The target is a bacterial NodB homology domain-containing protein: MKSILPLTLLCLTIALAWRSFAIEPAPNKLVVLTFDDSVASHATFVGPLLKKHGFGATFFITEGFEFLVDKTHYMTWGQIKALETDGFEIGNHTRKHAGVTKQKPEQLAADVEYIEQKCAEHGIAKPVSFCYPGYQTSEAAVNLLRERGYLFARAGGAQAFDPVKGEPLLMPQAFDGKPESTLEQFKAAVAQAKDGKIAVMTFHGVPDIKHPWVNTDPAKFESYLQHLKDEGCTVIAMRDLTKYLAPKKSNP

The starting design is a 67-residue minibinder: MTEEEEILAELDYYEDKISQGEAQAKKLKKNGGLYRKAVDAIEARLKELREKREGVKERIKEHRRRQ

Folding the sequences together gives this model.
């Protein structure tokens, strides 16, 4: 008689049903601010300004570029730790900022681990959020991040993230701050944060002296933050998405 | 990574950043001078990056001569 075999199948069925459990729709006006490339203005301008507004954010850290030799235009690890102490998330942007498709898998793994080790050395929590250097993605990179316990990862794009259909380890950006970006373009990106979708915003330096093609002017950035305040947006770090993307709970 | 692989990775980094800066400057120049300050900043940084790239190219040549 085959009655004992269904217990193992029942456990798998329950696990599969639990994994497909519907998430609650994200609230409208949920915005994630992200800042790439370890730029000194993240510590000297962005952090203090966001703290003043009570906004969360994620800073994606790399030792690529001129990080090791230029402490005028790139953060020190002490400044990175201070951002975490102020309540901001520290995310992983790889050691060398090399594209994930241009490296052997073991080199990518080492570059990810290096940032985790540097965080540990400086008393910073292990990152659970990742940003793809150069917006290059691969299935191998997604699998590596999942295996290492990452919850979220942002690439490029031009749309809000849909958590029902999308992969949280391949989140698109709704906005990519550049010198020609306008307040109206920022407002349009914020307006996409509805119907359970989340607007994930990409910035580099504010200002960005070493990569002026991705520069955001400080005064323009302040106008973006004023819009978030005027709209009553919920502005969070990427890690805080776990508070809004939880499985639907029973309500007795 | 080998020493040569590290130098080539650095060269690839500068080539990528130069490509990004050139593309953005070209895009912004189409706007009749509206973004002149941004274009000037990009062109100044491109000059620096091209000099660094040439330095990396010389390091590749020297490394290979030692092989």
């Amino acid at each position: 008689m085959k009655s004992i075999l269904p217990l193992t199948l029942l456990c798998l069925t329950i696990a599969l049903a639990w994994r497909s459990f519907a998430i609650e729709p994200a609230p409208n006006k949920l915005v994630v601010l992200t800042f790439d490339d370890s730029v000194a203005s993240h510590a000297t301008f962005v952090g203090p300004l966001l703290k003043k507004h009570g906004f969360g954010a994620t800073f994606f850290i790399t030792e690529g570029f001129e990080f090791l030799v230029d402490k005028t235009h790139y953060m020190t690890w002490g400044q990175i730790k201070a951002l975490e102490t102020d309540g901001f998330e520290i995310g992983n942007h790889t050691r060398k900022h090399a594209g994930v498709t241009k490296q052997k898998p073991e080199q990518l793994a080492a570059d990810v681990e290096y940032i985790e080790q540097k965080c540990a050395e400086h008393g910073i929590a292990k990152p659970v959020s990742f940003c793809y250097p150069g917006y290059q993605t691969s299935e191998a990179a997604v699998n590596l991040l999942r295996e290492r316990g990452y919850l979220f990862a942002r690439a490029g794009g031009a749309q809000a993230f849909d958590p029902v259909k999308g992969e949280p380890l391949l989140m698109p950006q709704a906005f990519d701050g550049k010198p020609e970006s306008t307040l109206e373009q920022f407002k349009a990106a914020v307006a996409q944060a509805k119907d359970g979708k989340i607007a994930v915003m990409t910035f580099h330096g504010v200002p960005d002296i070493k990569h002026p093609w991705v520069n955001t002017d400080p005064a323009k950035f302040e106008s973006y933050l004023q819009h978030l305040k005027d709209e009553g947006c919920t502005v969070i770090a990427m890690r805080d998405l776990t508070k809004y993307l939880a499985p639907k709970k029973s309500n007795p | 990574m080998t020493e040569e692989e590290e130098i080539l990775a650095e060269l690839d980094y500068y080539e990528d950043k130069i490509s990004q800066g050139e593309a953005q400057a070209k895009k912004l120049k189409k706007n009749g001078g509206l973004y002149r300050k941004a274009v000037d900043a990009i062109e100044a940084r491109l000059k620096e990056l091209r000099e660094k790239r040439e330095g990396v190219k010389e390091r590749i040549k020297e490394h290979r001569r030692r092989q």

The binder lays two helices against a site made mostly of loops. On the target, Pro212 and Trp213 offer rings to pack against, with Phe65 nearby, while Glu66 and Glu180 supply negative charge. Every structure and outcome here is computed, so the effects are plausible predictions that no experiment has checked. Each mutant is compared with the baseline, the best design up to that point.

The binder's Glu5 has no steady contact with the target, while its Leu49 rests on the target's Trp213. Would E5Y with L49A help or hurt the predicted interaction? Hurt, badly. The model can no longer place the binder with confidence. Alanine may be too short to reach the tryptophan, though the new tyrosine could also be responsible.

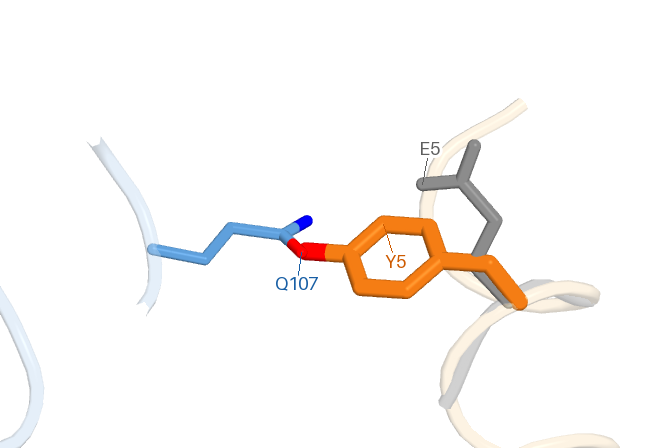
E5Y near the target's Gln107, overlaid on the baseline pose, with the old side chain gray, the new one orange and target residues blue. The close-ups each come from a single predicted structure, whose polar contacts are dashed; the text counts only contacts that most of the models share.

The binder's Tyr13 lies against the target's Phe65, and its Glu48 just grazes the target's Lys210. Will Y13W and E48R let the binder engage more strongly? No, far less strongly, the model predicts, and no reliable pose emerges. Tryptophan may be too bulky here, or arginine may be repelled by the lysine.

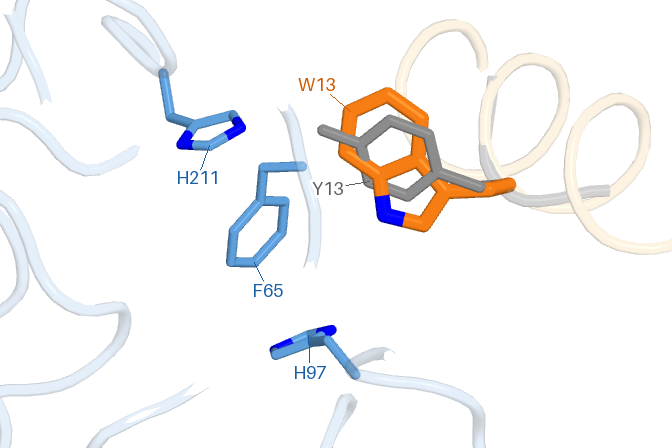
Y13W overlaid on the baseline pose, with the target's Phe65, His97 and His211.

The binder's Met1 touches the target's Gln107, and its Lys27 forms a salt bridge with the target's Glu180. Does M1Q with K27D compromise predicted binding? Yes, severely, leaving the binder's position uncertain. The charge reversal is the likelier cause, since it would set one acid against another.

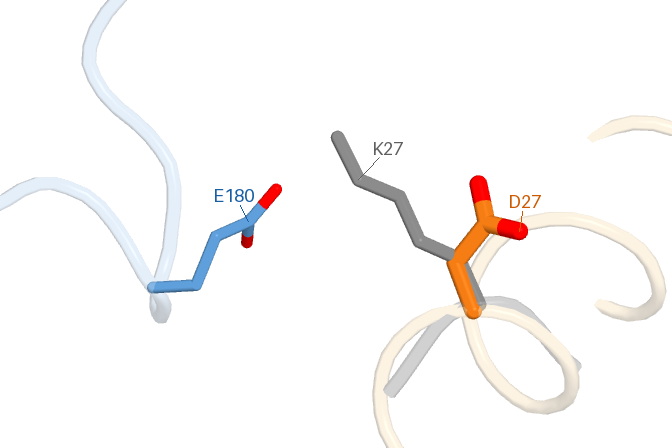
K27D overlaid on the baseline pose, with the target's Glu180.

In the first helix, the binder's Gln20 hydrogen-bonds to the target's Trp213 and leans on it, while its Asn31 makes no lasting contact. What's the verdict on Q20E with N31M? Favourable: predicted binding improves.

Glu20 keeps both interactions, and Met31 reaches the target's Glu180, where its long, flexible side chain may add useful packing. Elsewhere, the binder's Asp16 gains a salt bridge to the target's Lys102, and its Ala38 eases off the target's Pro179. Neither swap can take sole credit, and both enter the baseline.

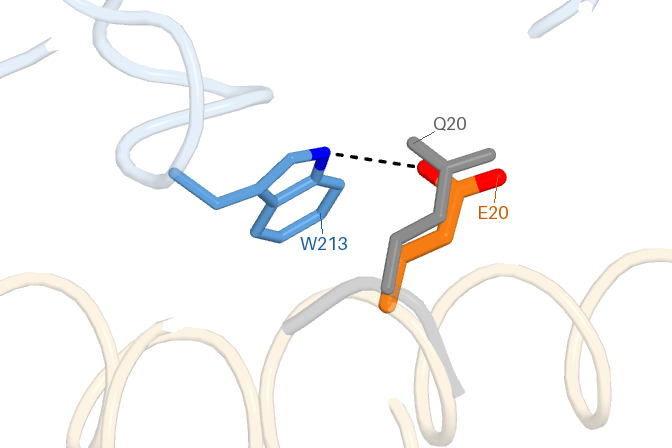
Q20E beside the target's Trp213.

In the second helix, the binder's Ala41 and Ile42 both sit on the target's Pro212, and Ile42 also meets Trp213. Would A41M and I42Y help or hurt? They are predicted to hurt a great deal, with no dependable pose. Two larger side chains probably overfill a snug patch.

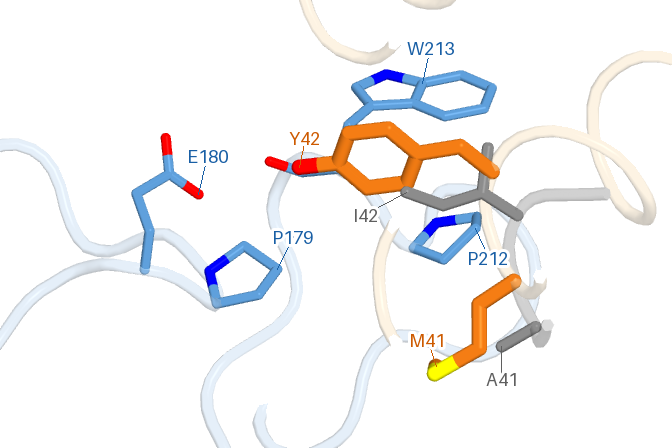
I42Y and A41M with the target's Pro179, Glu180, Pro212 and Trp213.

The binder's Lys27 and Met31 both contact the target's Glu180, and its Leu49 contacts the target's Trp213. Will K27Q, M31N and L49V strengthen engagement? No, predicted binding is much weaker, and the model cannot settle on a placement. Neutralizing a salt bridge while shortening two packing side chains may simply remove too much.

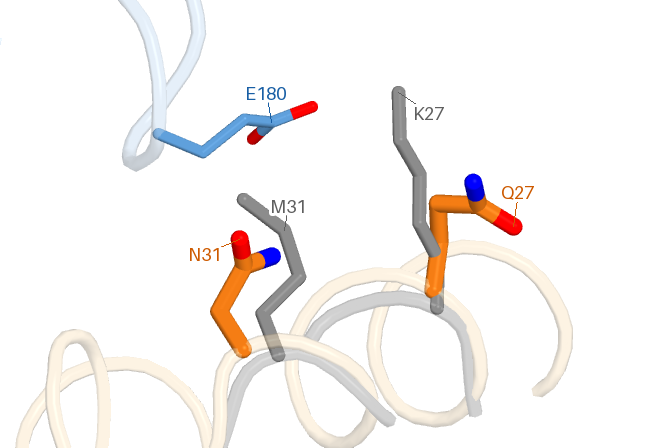
K27Q and M31N overlaid on the baseline pose, with the target's Glu180.

The binder's Lys17 leans on the target's Trp213, and its Leu28 on the target's Glu180. Does K17P with L28K compromise binding in the model? Yes, heavily, and no trustworthy pose remains. Proline lacks the backbone hydrogen that a helix normally uses, so it may distort this stretch, although losing the leucine could matter too.

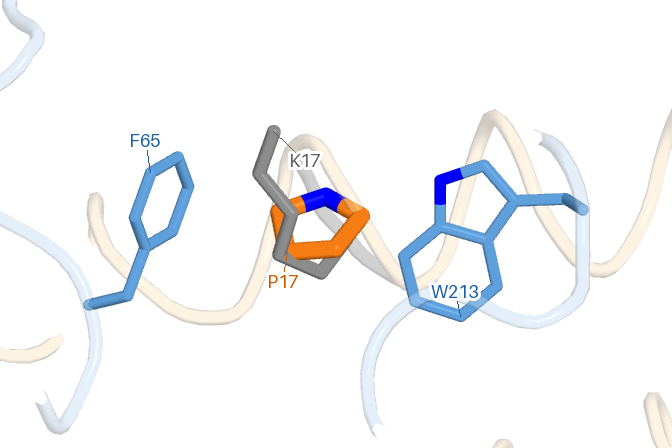
K17P overlaid on the baseline pose, with the target's Phe65 and Trp213.

The binder's Met31 rests against the target's Glu180, and its Ala41 against the target's Pro212. What's the verdict on M31T with A41I? Unfavourable, with weaker predicted binding.

Thr31 loses steady contact, while Ile41 stays on the proline and the binder's Tyr13 picks up a hydrogen bond to the target's His211. Threonine's short reach is a plausible cause, but the extra bulk at position 41 may contribute.

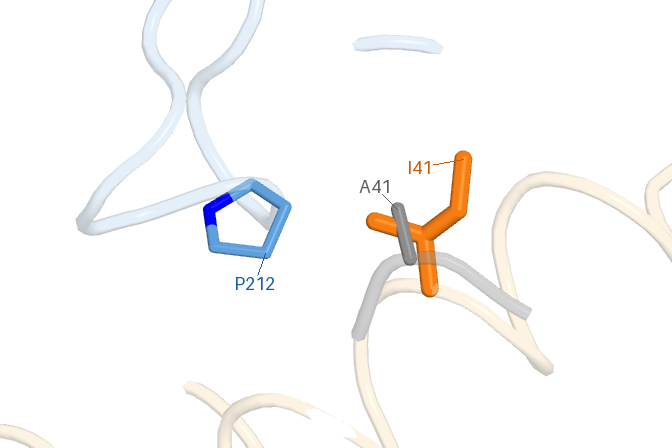
A41I against the target's Pro212.

The binder's Ala38 only brushes the target's Pro179, and its Lys52 forms a salt bridge with the target's Glu66. Would A38G and K52E help or hurt the modelled interaction? Hurt, and by a lot: the docking becomes uncertain. Glu52 would face a like charge, and glycine tends to loosen a helix.

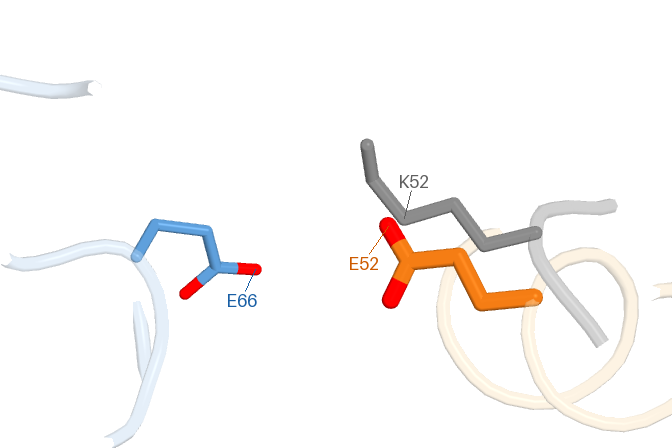
K52E with the target's Glu66.

The binder's Leu28 touches the target's Glu180. Its Arg45 forms a salt bridge with the target's Glu66, hydrogen-bonds to the backbone of Lys210 despite their like charges, and lies along Lys210, Pro212 and Trp213. Will L28A and R45Q give stronger engagement? No, the prediction is far weaker, without a credible pose. Glutamine has neither arginine's charge nor its reach, and alanine probably gives up packing as well.

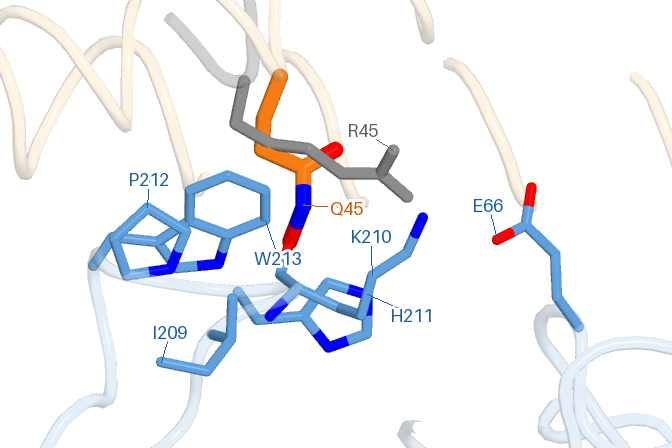
R45Q with the target's Glu66 and the loop from Ile209 to Trp213.

The binder's Glu20 hydrogen-bonds to the target's Trp213 and packs against it, while its Ala38 hardly reaches the target's Pro179. Does E20L with A38S compromise predicted binding? No, it's an improvement.

Leu20 gives up the hydrogen bond and only skims the tryptophan, but Ser38 now settles against the proline. That closer fit may outweigh the loss, and the hydrogen bond appears dispensable. Both swaps are carried forward.

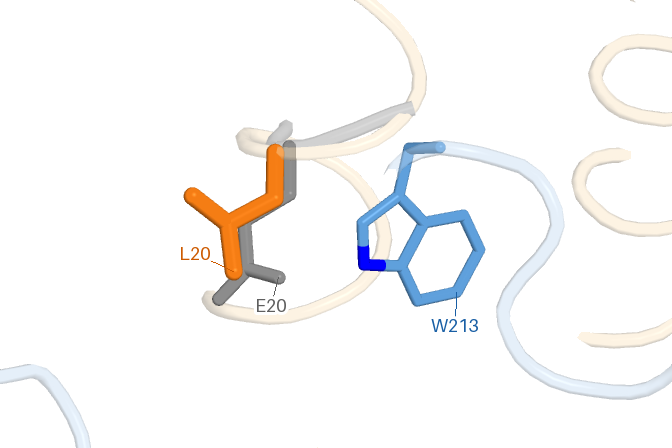
E20L beside the target's Trp213.

The binder's Leu20 and Gly21 each make only glancing contact with the target's Trp213, and its Leu34, in the connecting loop, has no steady partner. What's the verdict on L20Q, G21P and L34K? Favourable: binding is predicted to improve, and all three join the baseline.

Gln20 and Pro21 both pack against the tryptophan, while Lys34 still has no lasting contact. Proline is a risk within a helix, but here its ring may give Trp213 a surface that glycine cannot.

The wider interface shifts too. The binder's Tyr13 hydrogen-bonds to the backbone of the target's Lys96 and rests on Ala98. The binder's Asp16 trades its salt bridge with the target's Lys102 for a hydrogen bond to Gln136, and the binder's Leu49 leaves the tryptophan.

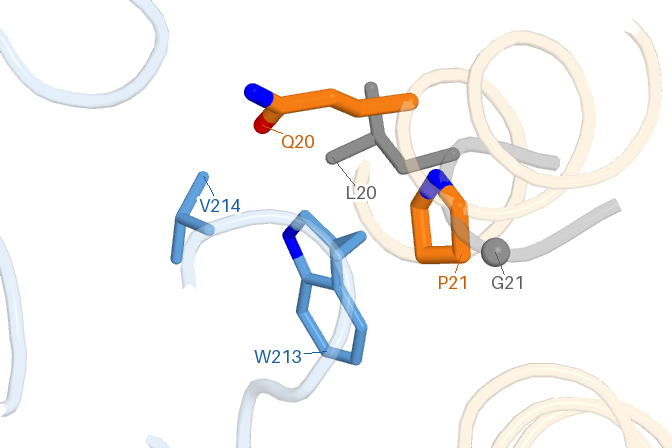
L20Q and G21P with the target's Trp213 and Val214.

The binder's Gln20 and Pro21 now cover the target's Trp213, and its Met31 meets the target's Glu180. Would Q20E, P21G and M31G help or hurt? Hurt, according to the model.

Glu20 hydrogen-bonds to the tryptophan, but Gly21 scarcely touches it and Gly31 has no steady contact. The binder's Tyr13 returns to the target's Phe65, and contacts with the target's Lys96, Ala98 and Gln136 disappear. Since Glu20 featured in an earlier gain, the two glycines are the likelier problem.

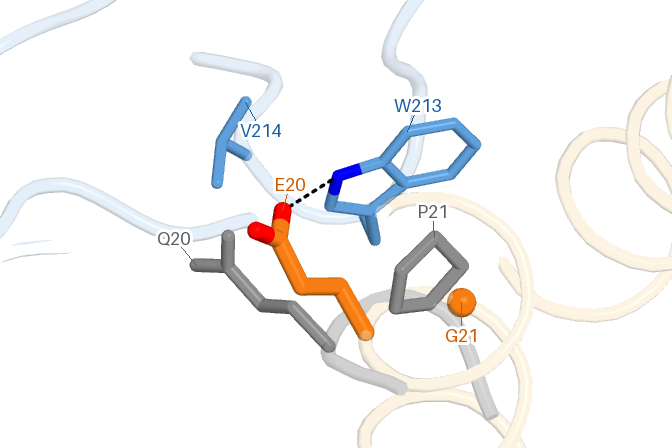
Q20E and P21G with the target's Trp213 and Val214.

The binder's Gln20 sits on the target's Trp213, while its Arg45 links the target's Glu66 to the loop around Pro212. Will Q20M and R45Y let the binder engage more strongly? No, less strongly in the prediction.

Met20 moves over to the target's Gly134 and Tyr135, and Tyr45 keeps only the Trp213 contact. An aromatic ring can pack here, but the lost salt bridge and backbone hydrogen bond probably cost more than it returns.

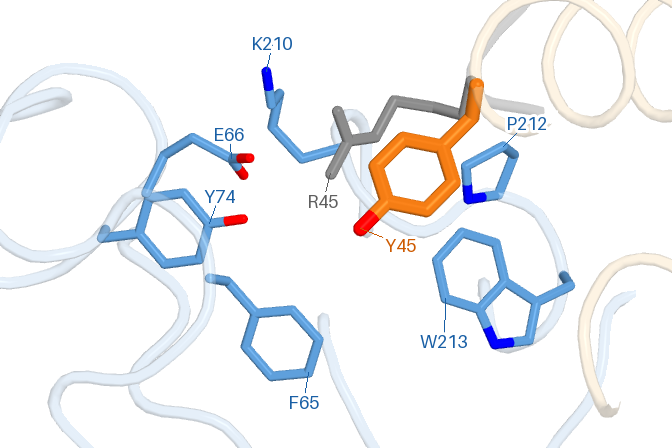
R45Y with the target's Phe65, Glu66, Tyr74, Lys210, Pro212 and Trp213.

The binder's Gln20 contacts the target's Trp213, and its Lys27 and Arg45 pair with the target's Glu180 and Glu66, respectively. Does the combination of Q20Y, K27N and R45K compromise predicted binding? Yes, greatly, and the model finds no convincing pose. Asparagine cannot form a salt bridge, and lysine keeps arginine's charge without its broad hydrogen-bonding tip. The bulky tyrosine could also contribute.

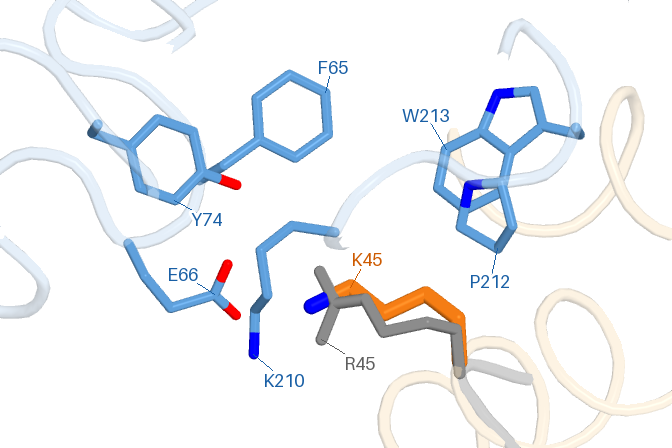
R45K overlaid on the baseline pose, with the target's Phe65, Glu66, Tyr74, Lys210, Pro212 and Trp213.

In this baseline, the binder's Lys17 packs against the target's Phe65 and His97, hydrogen-bonding to both the histidine's side chain and its backbone. The binder's Glu48 grazes the target's Lys210. What's the verdict on K17R with E48T? Strongly unfavourable for predicted binding, with the pose left in doubt. Arginine's wider tip may not fit where lysine does, or losing the acid near Lys210 may matter more than its light contact suggests.

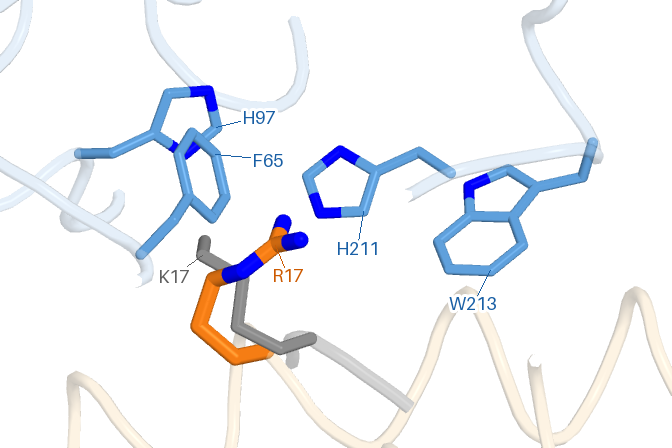
K17R with the target's Phe65, His97, His211 and Trp213.

The binder's Pro21 and Gln24 both lie on the target's Trp213. Gln24 also hydrogen-bonds to the target's Glu180, which the binder's Tyr35 rests against. Would P21A, Q24L and Y35F help or hurt? They are predicted to hurt considerably.

Ala21 and Leu24 still touch the tryptophan, Phe35 still touches Glu180, and both Leu24 and Phe35 reach the target's Pro179. But the hydrogen bond to Glu180 is gone, as are the contacts with the target's Lys96, Ala98 and Gln136, and several starting contacts return. Surrounding an acid with greasier side chains may be costly, though the contacts don't fully explain so large a drop.

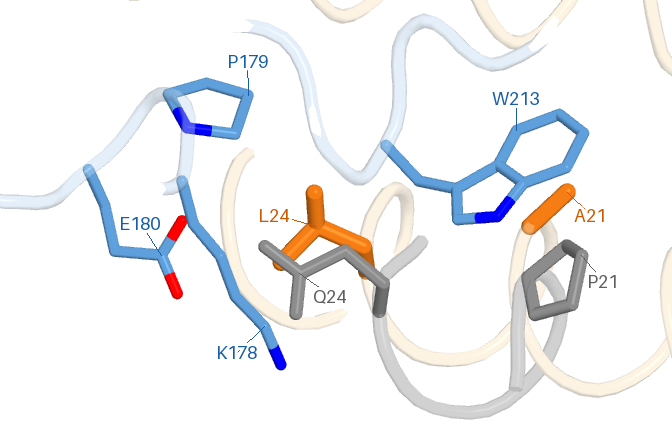
Q24L and P21A with the target's Lys178, Pro179, Glu180 and Trp213.

The best design overall is the mutant made with L20Q, G21P and L34K: MTEEEEILAELDYYEDKISQPEAQAKKLKKMGGKYRKSVDAIEARLKELREKREGVKERIKEHRRRQ

It differs from the start by G21P, N31M, L34K and A38S, with position 20 back at glutamine. Its predicted binding is far better than the starting design's, and its modelled interface is confident.

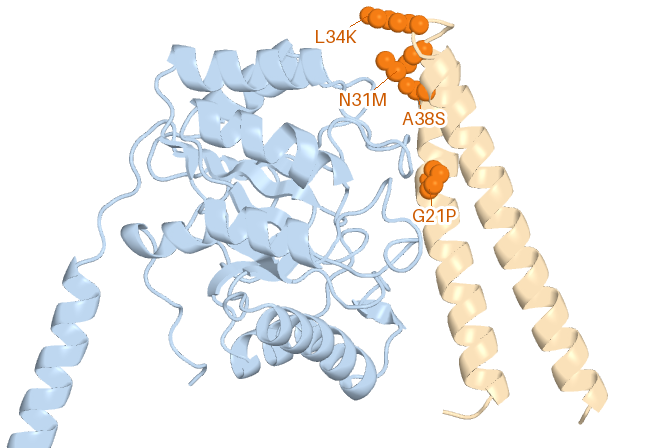
The final complex, with the target pale blue, the binder pale orange and side chains that differ from the start as orange spheres.

So what does this target want? Swaps always came in groups, so lessons about single positions are inferences. The predictions favour close packing around the target's Pro212 and Trp213, supplied by the binder's Pro21, Gln24, Ile42 and a small Ala41. Position 20 is more forgiving: glutamine, glutamate and leucine all appear in improved designs.

They also favour positive partners for the target's acids. The binder's Arg45 pairs with the target's Glu66 while gripping the neighbouring loop. At the target's Glu180, the binder's Lys27 and Gln24 supply charge and a hydrogen bond, with Leu28, Met31 and Tyr35 packing around them and a compact Ser38 against the target's Pro179. Further along, the binder's Tyr13, Asp16 and Lys17 hydrogen-bond to the target's Lys96, Gln136 and His97, respectively.

The predictions argue against putting acids opposite the target's glutamates, adding bulk at binder positions 41 and 42, or shortening Met31. Every mutant that replaces the binder's Lys17, Lys27 or Arg45 fares worse in the model, even when the positive charge is kept.